Editing a minibinder against a bacterial DUF904 protein

The target is a bacterial DUF904 domain-containing protein, or possibly one domain of it. Its binding site is a helical surface where hydrophobic side chains form a stripe bordered by charged ones.

Target sequence: MTLGNDRIKKKFDDIDDKIDLMMECCQSLQSENKVLLLRIETLKADLDGKITAETDNSEQEAVIQSKIEGLFLKLDTFSTGQNKTESSNL

Starting minibinder, 93 residues: SKSPAELAEELTEIFEAIEEAIEEVEEEEALEEAEEEMGPYVARARGSKRKLLMLEILRMARRAKDLLRELARQDEELADKMADVFLEILDQV

Predicted complex (target, then binder):
Amino acid sequence: MTLGNDRIKKKFDDIDDKIDLMMECCQSLQSENKVLLLRIETLKADLDGKITAETDNSEQEAVIQSKIEGLFLKLDTFSTGQNKTESSNL
Amino acid sequence: SKSPAELAEELTEIFEAIEEAIEEVEEEEALEEAEEEMGPYVARARGSKRKLLMLEILRMARRAKDLLRELARQDEELADKMADVFLEILDQV
């Protein structure tokens, strides 16, 4: 009975529709993560530029770099665990 | 290439993982509502975890679909039954 094949094909279409709905919801989250990562890179570049301009203050530089590393580690725990694995795909 | 039994076993493991992730999402939603009184900082951190869980569910759902399609090529009757289970799980999301 050829209609049996149409039934499972319809089930796959329904599965695709549900996955498409989930992907639409998740695209907003992925876009937000990309924006946040760009803001962090910009802040890091700005701080690195300031540190380079004030290279004579090595104590201040060490404190700032330690804080930057702590912030990235914290964000890697939340955001880039999956994004790090998939960052070449972003 | 995997046998129908191996595909069905892997699909069952993925279905269970999706169910567990859905339970975690529901727990995070309940905690997020309770923590709104404590401040937006706590609620925002909780909401980010819920969003990451949803992305994991999406990844697992895509893998399950690919395996189910392969199963359908080898054993359409079993694939039809497992598709019903998968659709019921996806209705919870």

All structures and binding effects here are computed rather than measured, and they may be mistaken.

At the start, the binder's second and third helices cover target Ile8, Phe12, Ile15, Ile19, Met22 and their neighbours, with salt bridges to target Lys11, Asp16, Lys18 and Glu32. Every edit is to the binder, and each trial is made from the running best and compared with it.

Trial 1 makes Glu76Ser and Leu87Tyr, and the calculation disfavors the pair. Both sit in the third helix, where binder Glu76 touches target Ile8 and binder Leu87 nestles among target Lys11, Asp14, Ile15 and Lys18. The variant has no reliable placement on the target, so its contacts are unknown. Tyrosine may fit poorly in the space leucine fills.

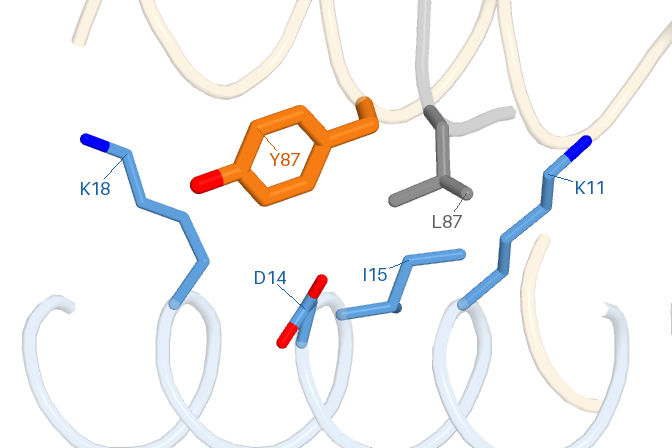
Leu87Tyr beside target Lys11, Asp14, Ile15 and Lys18, with the old side chain gray, the new one orange and target residues blue. Throughout, dashed lines are the polar contacts of just the one model drawn; a bond that most other predictions lack is treated as absent in the text.

Trial 2 combines Arg44Tyr, Leu68Pro and Leu90Tyr, and predicted affinity falls. Binder Arg44 has no consistent partner, but binder Leu68 rests on target Phe12, and binder Leu90 on target Ile15 and Lys18. The model cannot settle on a bound arrangement. Proline lacks the backbone hydrogen that a helix needs, which makes it a suspect, though the edits cannot be separated.

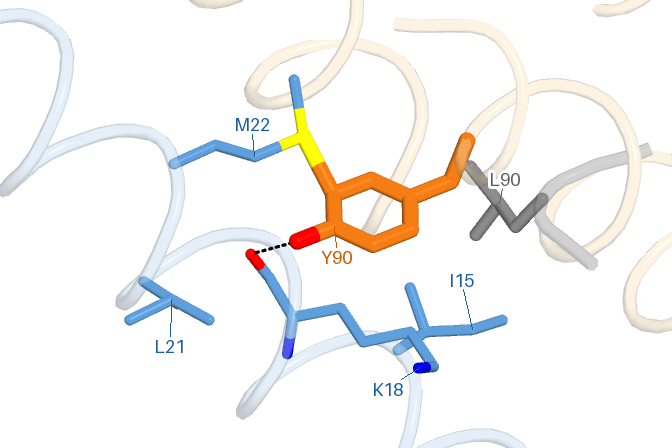
Leu90Tyr with target Ile15, Lys18, Leu21 and Met22.

Trial 3, Leu58Ile with Leu90Glu, scores below the running best. Binder Leu58, in the second helix, lies against target Met22, Met23 and Cys26. Isoleucine keeps that position hydrophobic, while glutamate puts a charge where binder Leu90 covered target Ile15. Burying a charge could be costly, but there is no dependable complex in which to check this.

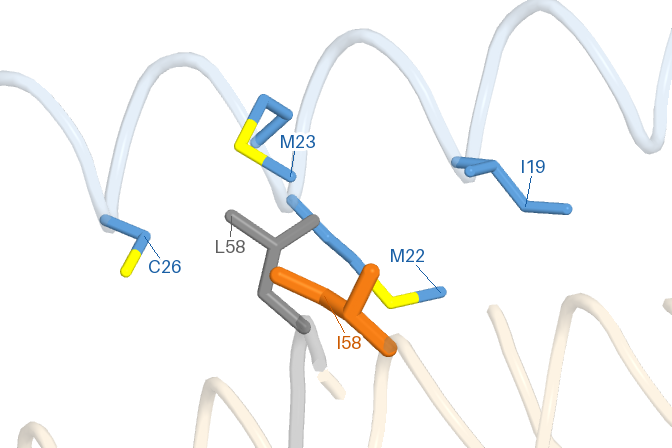
Leu58Ile with target Ile19, Met22, Met23 and Cys26.

Trial 4 introduces Leu52Tyr, Glu56Arg and Leu68Trp, and the variant is less likely to bind, by the model. Binder Leu52 and Leu68 originally meet target Phe78 and Phe12 respectively, while binder Glu56 has no lasting contact. The larger rings might crowd those phenylalanines, although the new binding geometry is too uncertain to say.

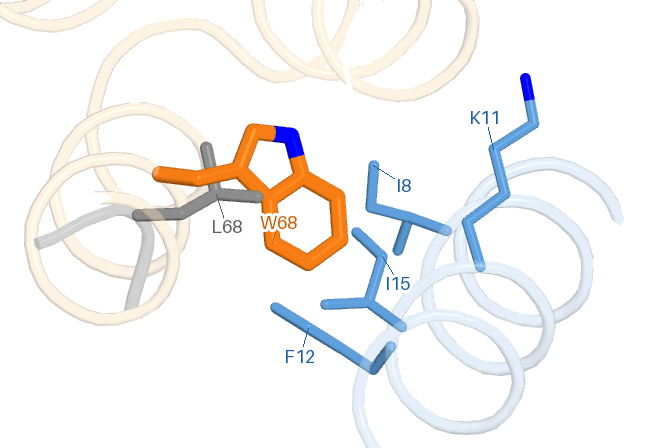
Leu68Trp with target Ile8, Lys11, Phe12 and Ile15.

Trial 5 pairs Leu58Val with Lys65Glu and scores about level with the running best, so neither is kept. The smaller valine holds target Met22 and Met23 but loses Cys26. Binder Glu65 retains target Ile15 and Ile19 and adds Phe12, but a like charge replaces the salt bridge to target Asp16. Binder Arg69 now bridges to that aspartate, which may compensate. Elsewhere, binder Arg62 reaches target Ile19, while binder Lys51 and Leu55 let go of target Glu32 and Leu29.

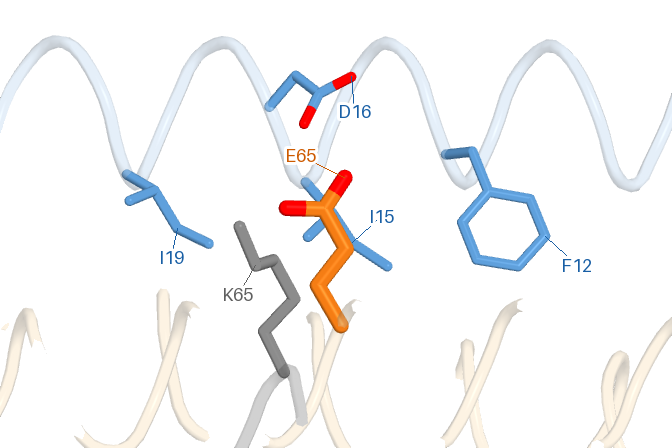
Lys65Glu with target Phe12, Ile15, Asp16 and Ile19.

Trial 6 makes Leu55Gln, Ala79Arg and Asp84Pro, which together are predicted to destabilize the complex. Beforehand, binder Leu55 covers target Cys26 and Leu29, binder Ala79 grazes target Ile8, and binder Asp84 pairs with target Lys11. No trustworthy arrangement emerges afterward. The loss of a hydrophobic side chain and a proline in the third helix are both plausible causes.

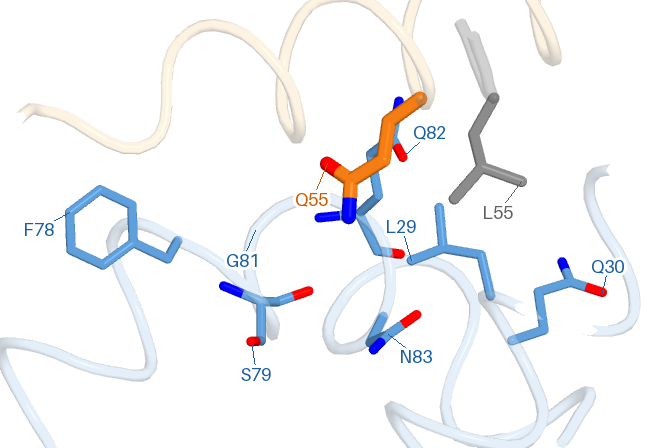
Leu55Gln, with the variant laid onto the earlier design's pose, near target Leu29, Gln30, Phe78 and neighbouring residues.

Trial 7 brings Glu76Arg, Asp84Leu and Leu87Ala, and predicted affinity falls. The edits reverse a charge beside target Ile8, remove an acidic partner of target Lys11, and cut binder Leu87 down to a methyl group. Alanine could leave a gap over target Ile15, but the model cannot position this variant with any certainty.

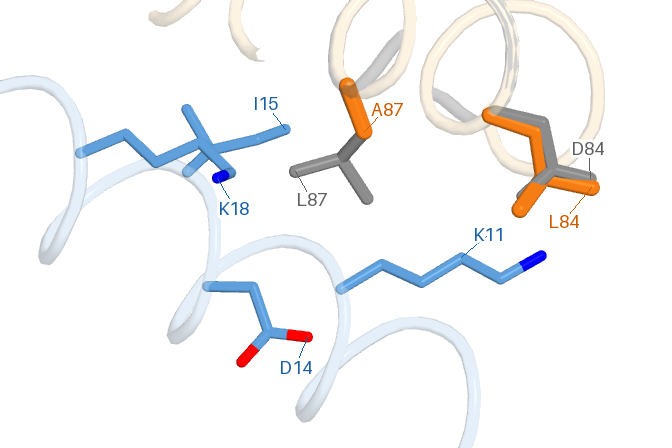
Leu87Ala and Asp84Leu, with the variant laid onto the earlier design's pose, beside target Lys11, Asp14, Ile15 and Lys18.

Trial 8, Asp84Trp with Val93Tyr, leaves predicted affinity about unchanged and is not carried forward. Binder Trp84 leans on target Lys11 in place of the salt bridge, and binder Tyr93, at the chain's end, meets target Met22 as valine did. Binder Asp80 gains a bridge to target Arg7, while binder Leu87 loses target Lys18 and binder Leu90 loses target Ile15. The bridge from binder position 84 appears replaceable.

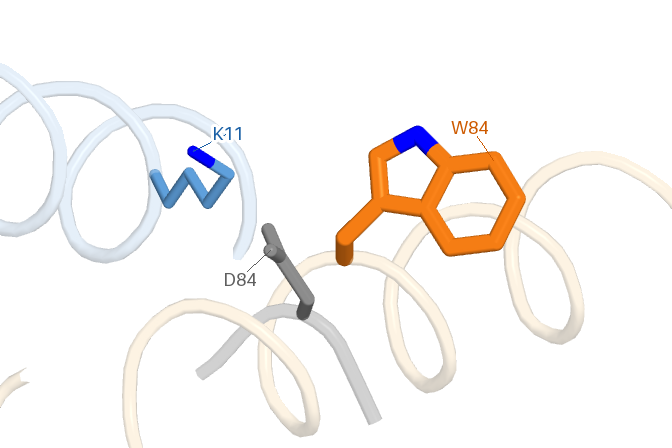
Asp84Trp with target Lys11.

Trial 9 combines Leu55Phe, Asp84Ser and Leu87Pro, and is disfavored by the calculation. It enlarges the side chain facing target Cys26 and Leu29, removes a bridge to target Lys11, and replaces the leucine beside target Asp14 and Ile15. The resulting contacts are unresolved, but proline could both sacrifice packing and distort the third helix.

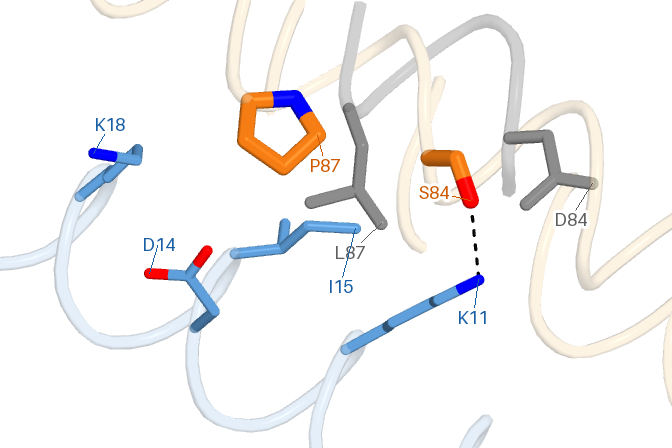
Leu87Pro and Asp84Ser with target Lys11, Asp14, Ile15 and Lys18.

Trial 10 makes Leu87Gln alone, and it scores below the running best. This single edit is enough to cost the binder a well-defined placement. Glutamine is near leucine in size but polar, so it probably suits target Ile15 and the hydrocarbon stems of target Lys11 and Lys18 less well. A need for a medium-sized aliphatic side chain also fits the tyrosine, alanine and proline variants.

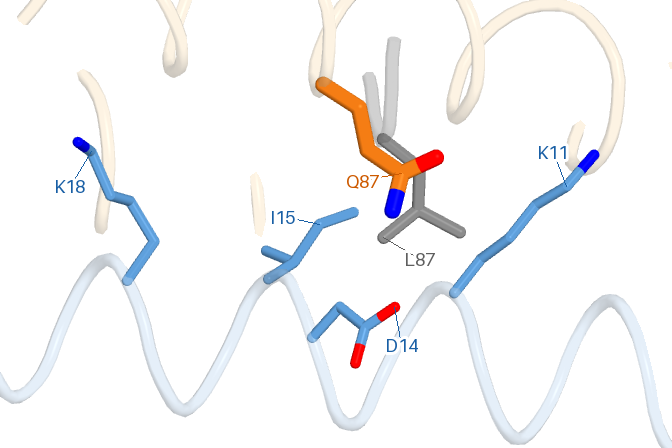
Leu87Gln with target Lys11, Asp14, Ile15 and Lys18.

Trial 11 pairs Glu56Gln with Arg69Leu, and the calculation shows no clear preference, so the running best stands. Binder position 56 still has no regular partner, and binder Leu69 touches target Phe12 as arginine did. That contact seems to need hydrocarbon surface more than charge.

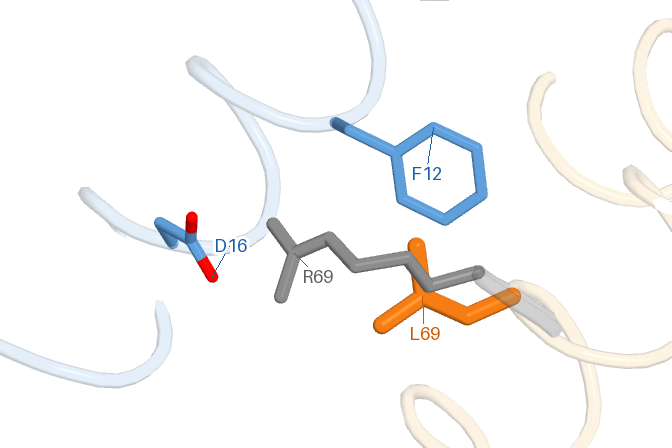
Arg69Leu with target Phe12 and Asp16.

Trial 12 introduces Ala61Glu, Lys65Glu and Ala83Ile, and the variant is about as likely to bind, by the model. Binder position 61 stays on target Ile19, and binder Ile83 reaches target Phe12 as well as Lys11. Binder Glu65 trades target Ile19 for Phe12 and sits near target Asp16, which binder Arg69 again picks up. Binder Leu55 and Asp80 lose their packing against target Leu29 and Lys11. Gains and losses may cancel, and the starting design remains the running best.

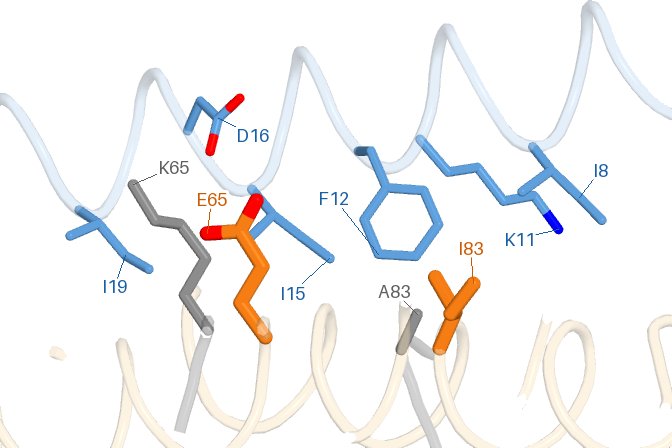
Lys65Glu and Ala83Ile with target Ile8, Lys11, Phe12, Ile15, Asp16 and Ile19.

Trial 13 makes Ala61Ser, Ala83Gln and Leu90Ala, and predicted affinity rises sharply. All three enter the running best. Where binder Ala83 touched only target Lys11, glutamine extends along target Ile8, Lys11, Phe12 and Ile15 and hydrogen bonds to the backbone of target Ile8. Binder Ser61 adds target Met22 to Ile19, and binder Ala90 keeps target Lys18 but releases Ile15.

The binder also shifts on the target. Its Pro40 and Tyr41 now reach target Ile40, and its Ala43 reaches target Leu36, while its Lys51, Leu55 and Leu58 give up their links to target Glu32, Leu29 and Met22 respectively. Glutamine's mix of packing and hydrogen bonding is an appealing explanation, but the smaller residue at binder position 90 may permit the shift, and no single edit can take the credit.

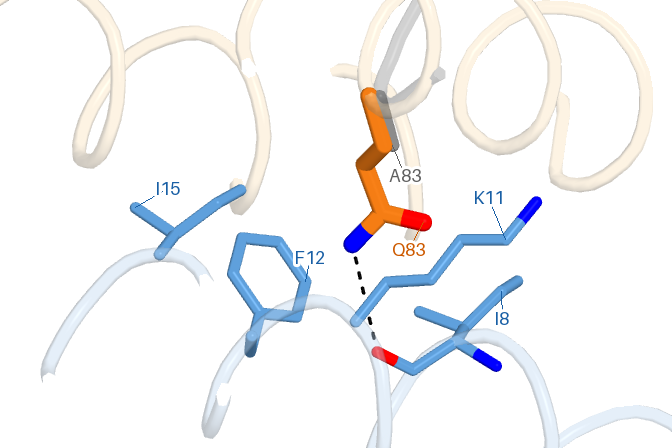
Ala83Gln, with the old binder laid onto the new pose, beside target Ile8, Lys11, Phe12 and Ile15.

Trial 14 makes Leu58Ile alone, which is favored by the calculation and kept. In the shifted arrangement, leucine rests only on target Met23, whereas isoleucine also engages target Met22. Its branch nearer the backbone may fit these flexible methionines better, even though binder Ser61 loses target Met22 and binder Lys65 loses target Ile19. The same edit was part of disfavored trial 3, so either Leu90Glu or the different background probably accounts for that result.

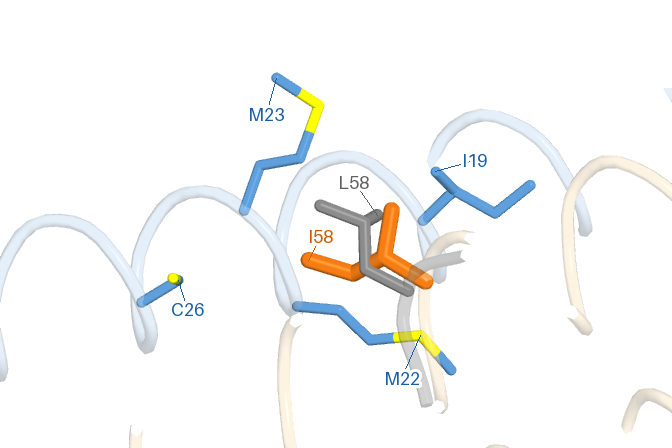
Leu58Ile beside target Ile19, Met22, Met23 and Cys26.

Trial 15 pairs Tyr41Glu with Gly47Val and is predicted to stabilize the complex, so both are carried forward. Binder position 41 touches target Ile40 before and after. Binder Gly47 had no stable contact, but valine fits among target Leu29, Glu32, Asn33 and Leu36, and binder Met54 gains target Cys26. Filling empty space beside the target's leucines is the likelier cause, though the valine is not tested alone.

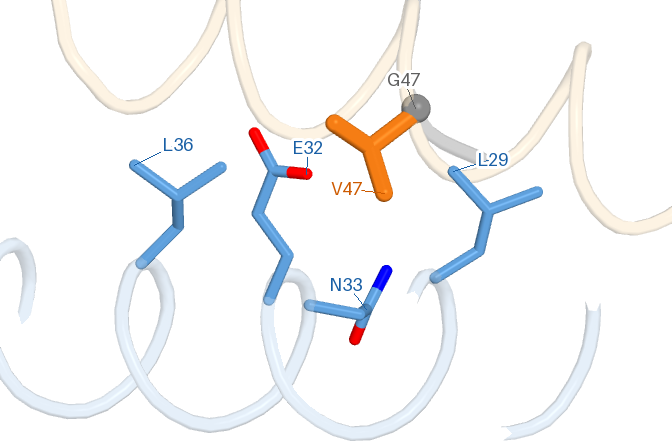
Gly47Val with target Leu29, Glu32, Asn33 and Leu36.

Trial 16, Val25Arg with Gln83Met, scores about the same as the running best and is set aside. Binder position 25, in the first helix, has no persistent target contact either way. Methionine keeps glutamine's packing partners without the hydrogen bond, while binder Asp80 gains target Ile8 and binder Met54 loses target Cys26. Reach and shape may therefore matter more at binder position 83 than that bond.

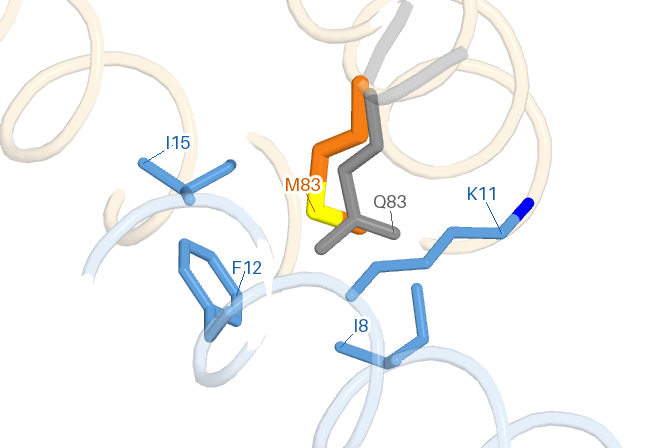
Gln83Met with target Ile8, Lys11, Phe12 and Ile15.

Trial 17 makes Ala43Asp and Ala72Phe, and predicted affinity falls, so neither is kept. Binder Asp43 still meets target Leu36, now setting a charge against a hydrophobic side chain. Binder Ala72 only brushed target Ile8 and Phe12; phenylalanine presses on that isoleucine, and binder Glu76 and Gln83 lose contact with it. The mismatched charge, the displaced neighbours or both could be responsible.

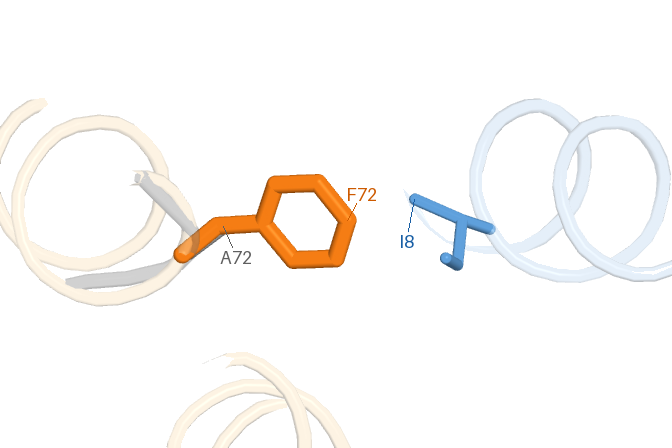
Ala72Phe, with the old binder laid onto the new pose, beside target Ile8.

The overall best is the design from trial 15, carrying Tyr41Glu, Gly47Val, Leu58Ile, Ala61Ser, Ala83Gln and Leu90Ala. It scores far above the start in the calculation, and its interface is predicted with moderate confidence.

Final sequence: SKSPAELAEELTEIFEAIEEAIEEVEEEEALEEAEEEMGPEVARARVSKRKLLMLEIIRMSRRAKDLLRELARQDEELADKMQDVFLEIADQV

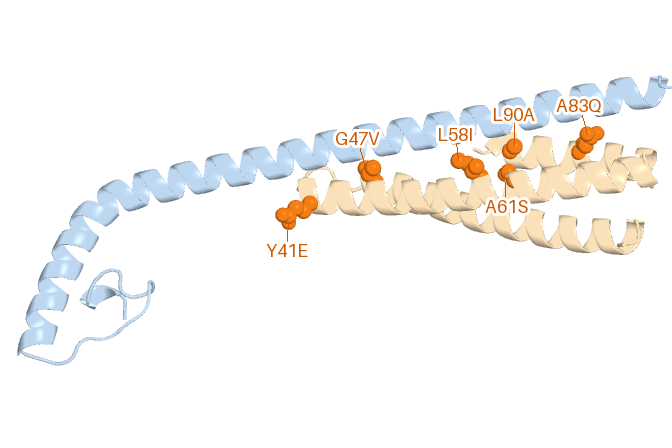
The whole final complex, with the target pale blue, the binder pale orange and side chains that differ from the start as orange spheres.

The predictions favor a binder that follows the target's hydrophobic stripe from Ile8 to Leu43. Around target Phe12 and Ile15, they favor leucine at binder position 87 and a long, flexible glutamine or methionine at 83, supported by binder Leu68 and Phe86. Further along, they favor isoleucine at binder position 58 against the target's methionines, and a design with valine at 47 beside target Leu29 and Leu36. Only the preferences at 87 and 58 rest on single edits; the small residues at binder positions 61 and 90 belong to a favored combination.

Polar contacts line the edges of the modelled interface. Binder Asp80, Asp84 and Asp91 face the target's basic Arg7, Lys11 and Lys18, and binder Lys65 pairs with target Asp16, though the bridges from 65 and 84 seem exchangeable. Binder Arg44 and Ser48 hydrogen bond to target Asn33, and binder Lys51 to target Gln30.

The predictions disfavor polar glutamine at binder position 87. On the weaker evidence of combined edits, they also argue against prolines within the contacting helices, large rings at binder positions 68 and 72, and acidic side chains at binder positions 43 and 90.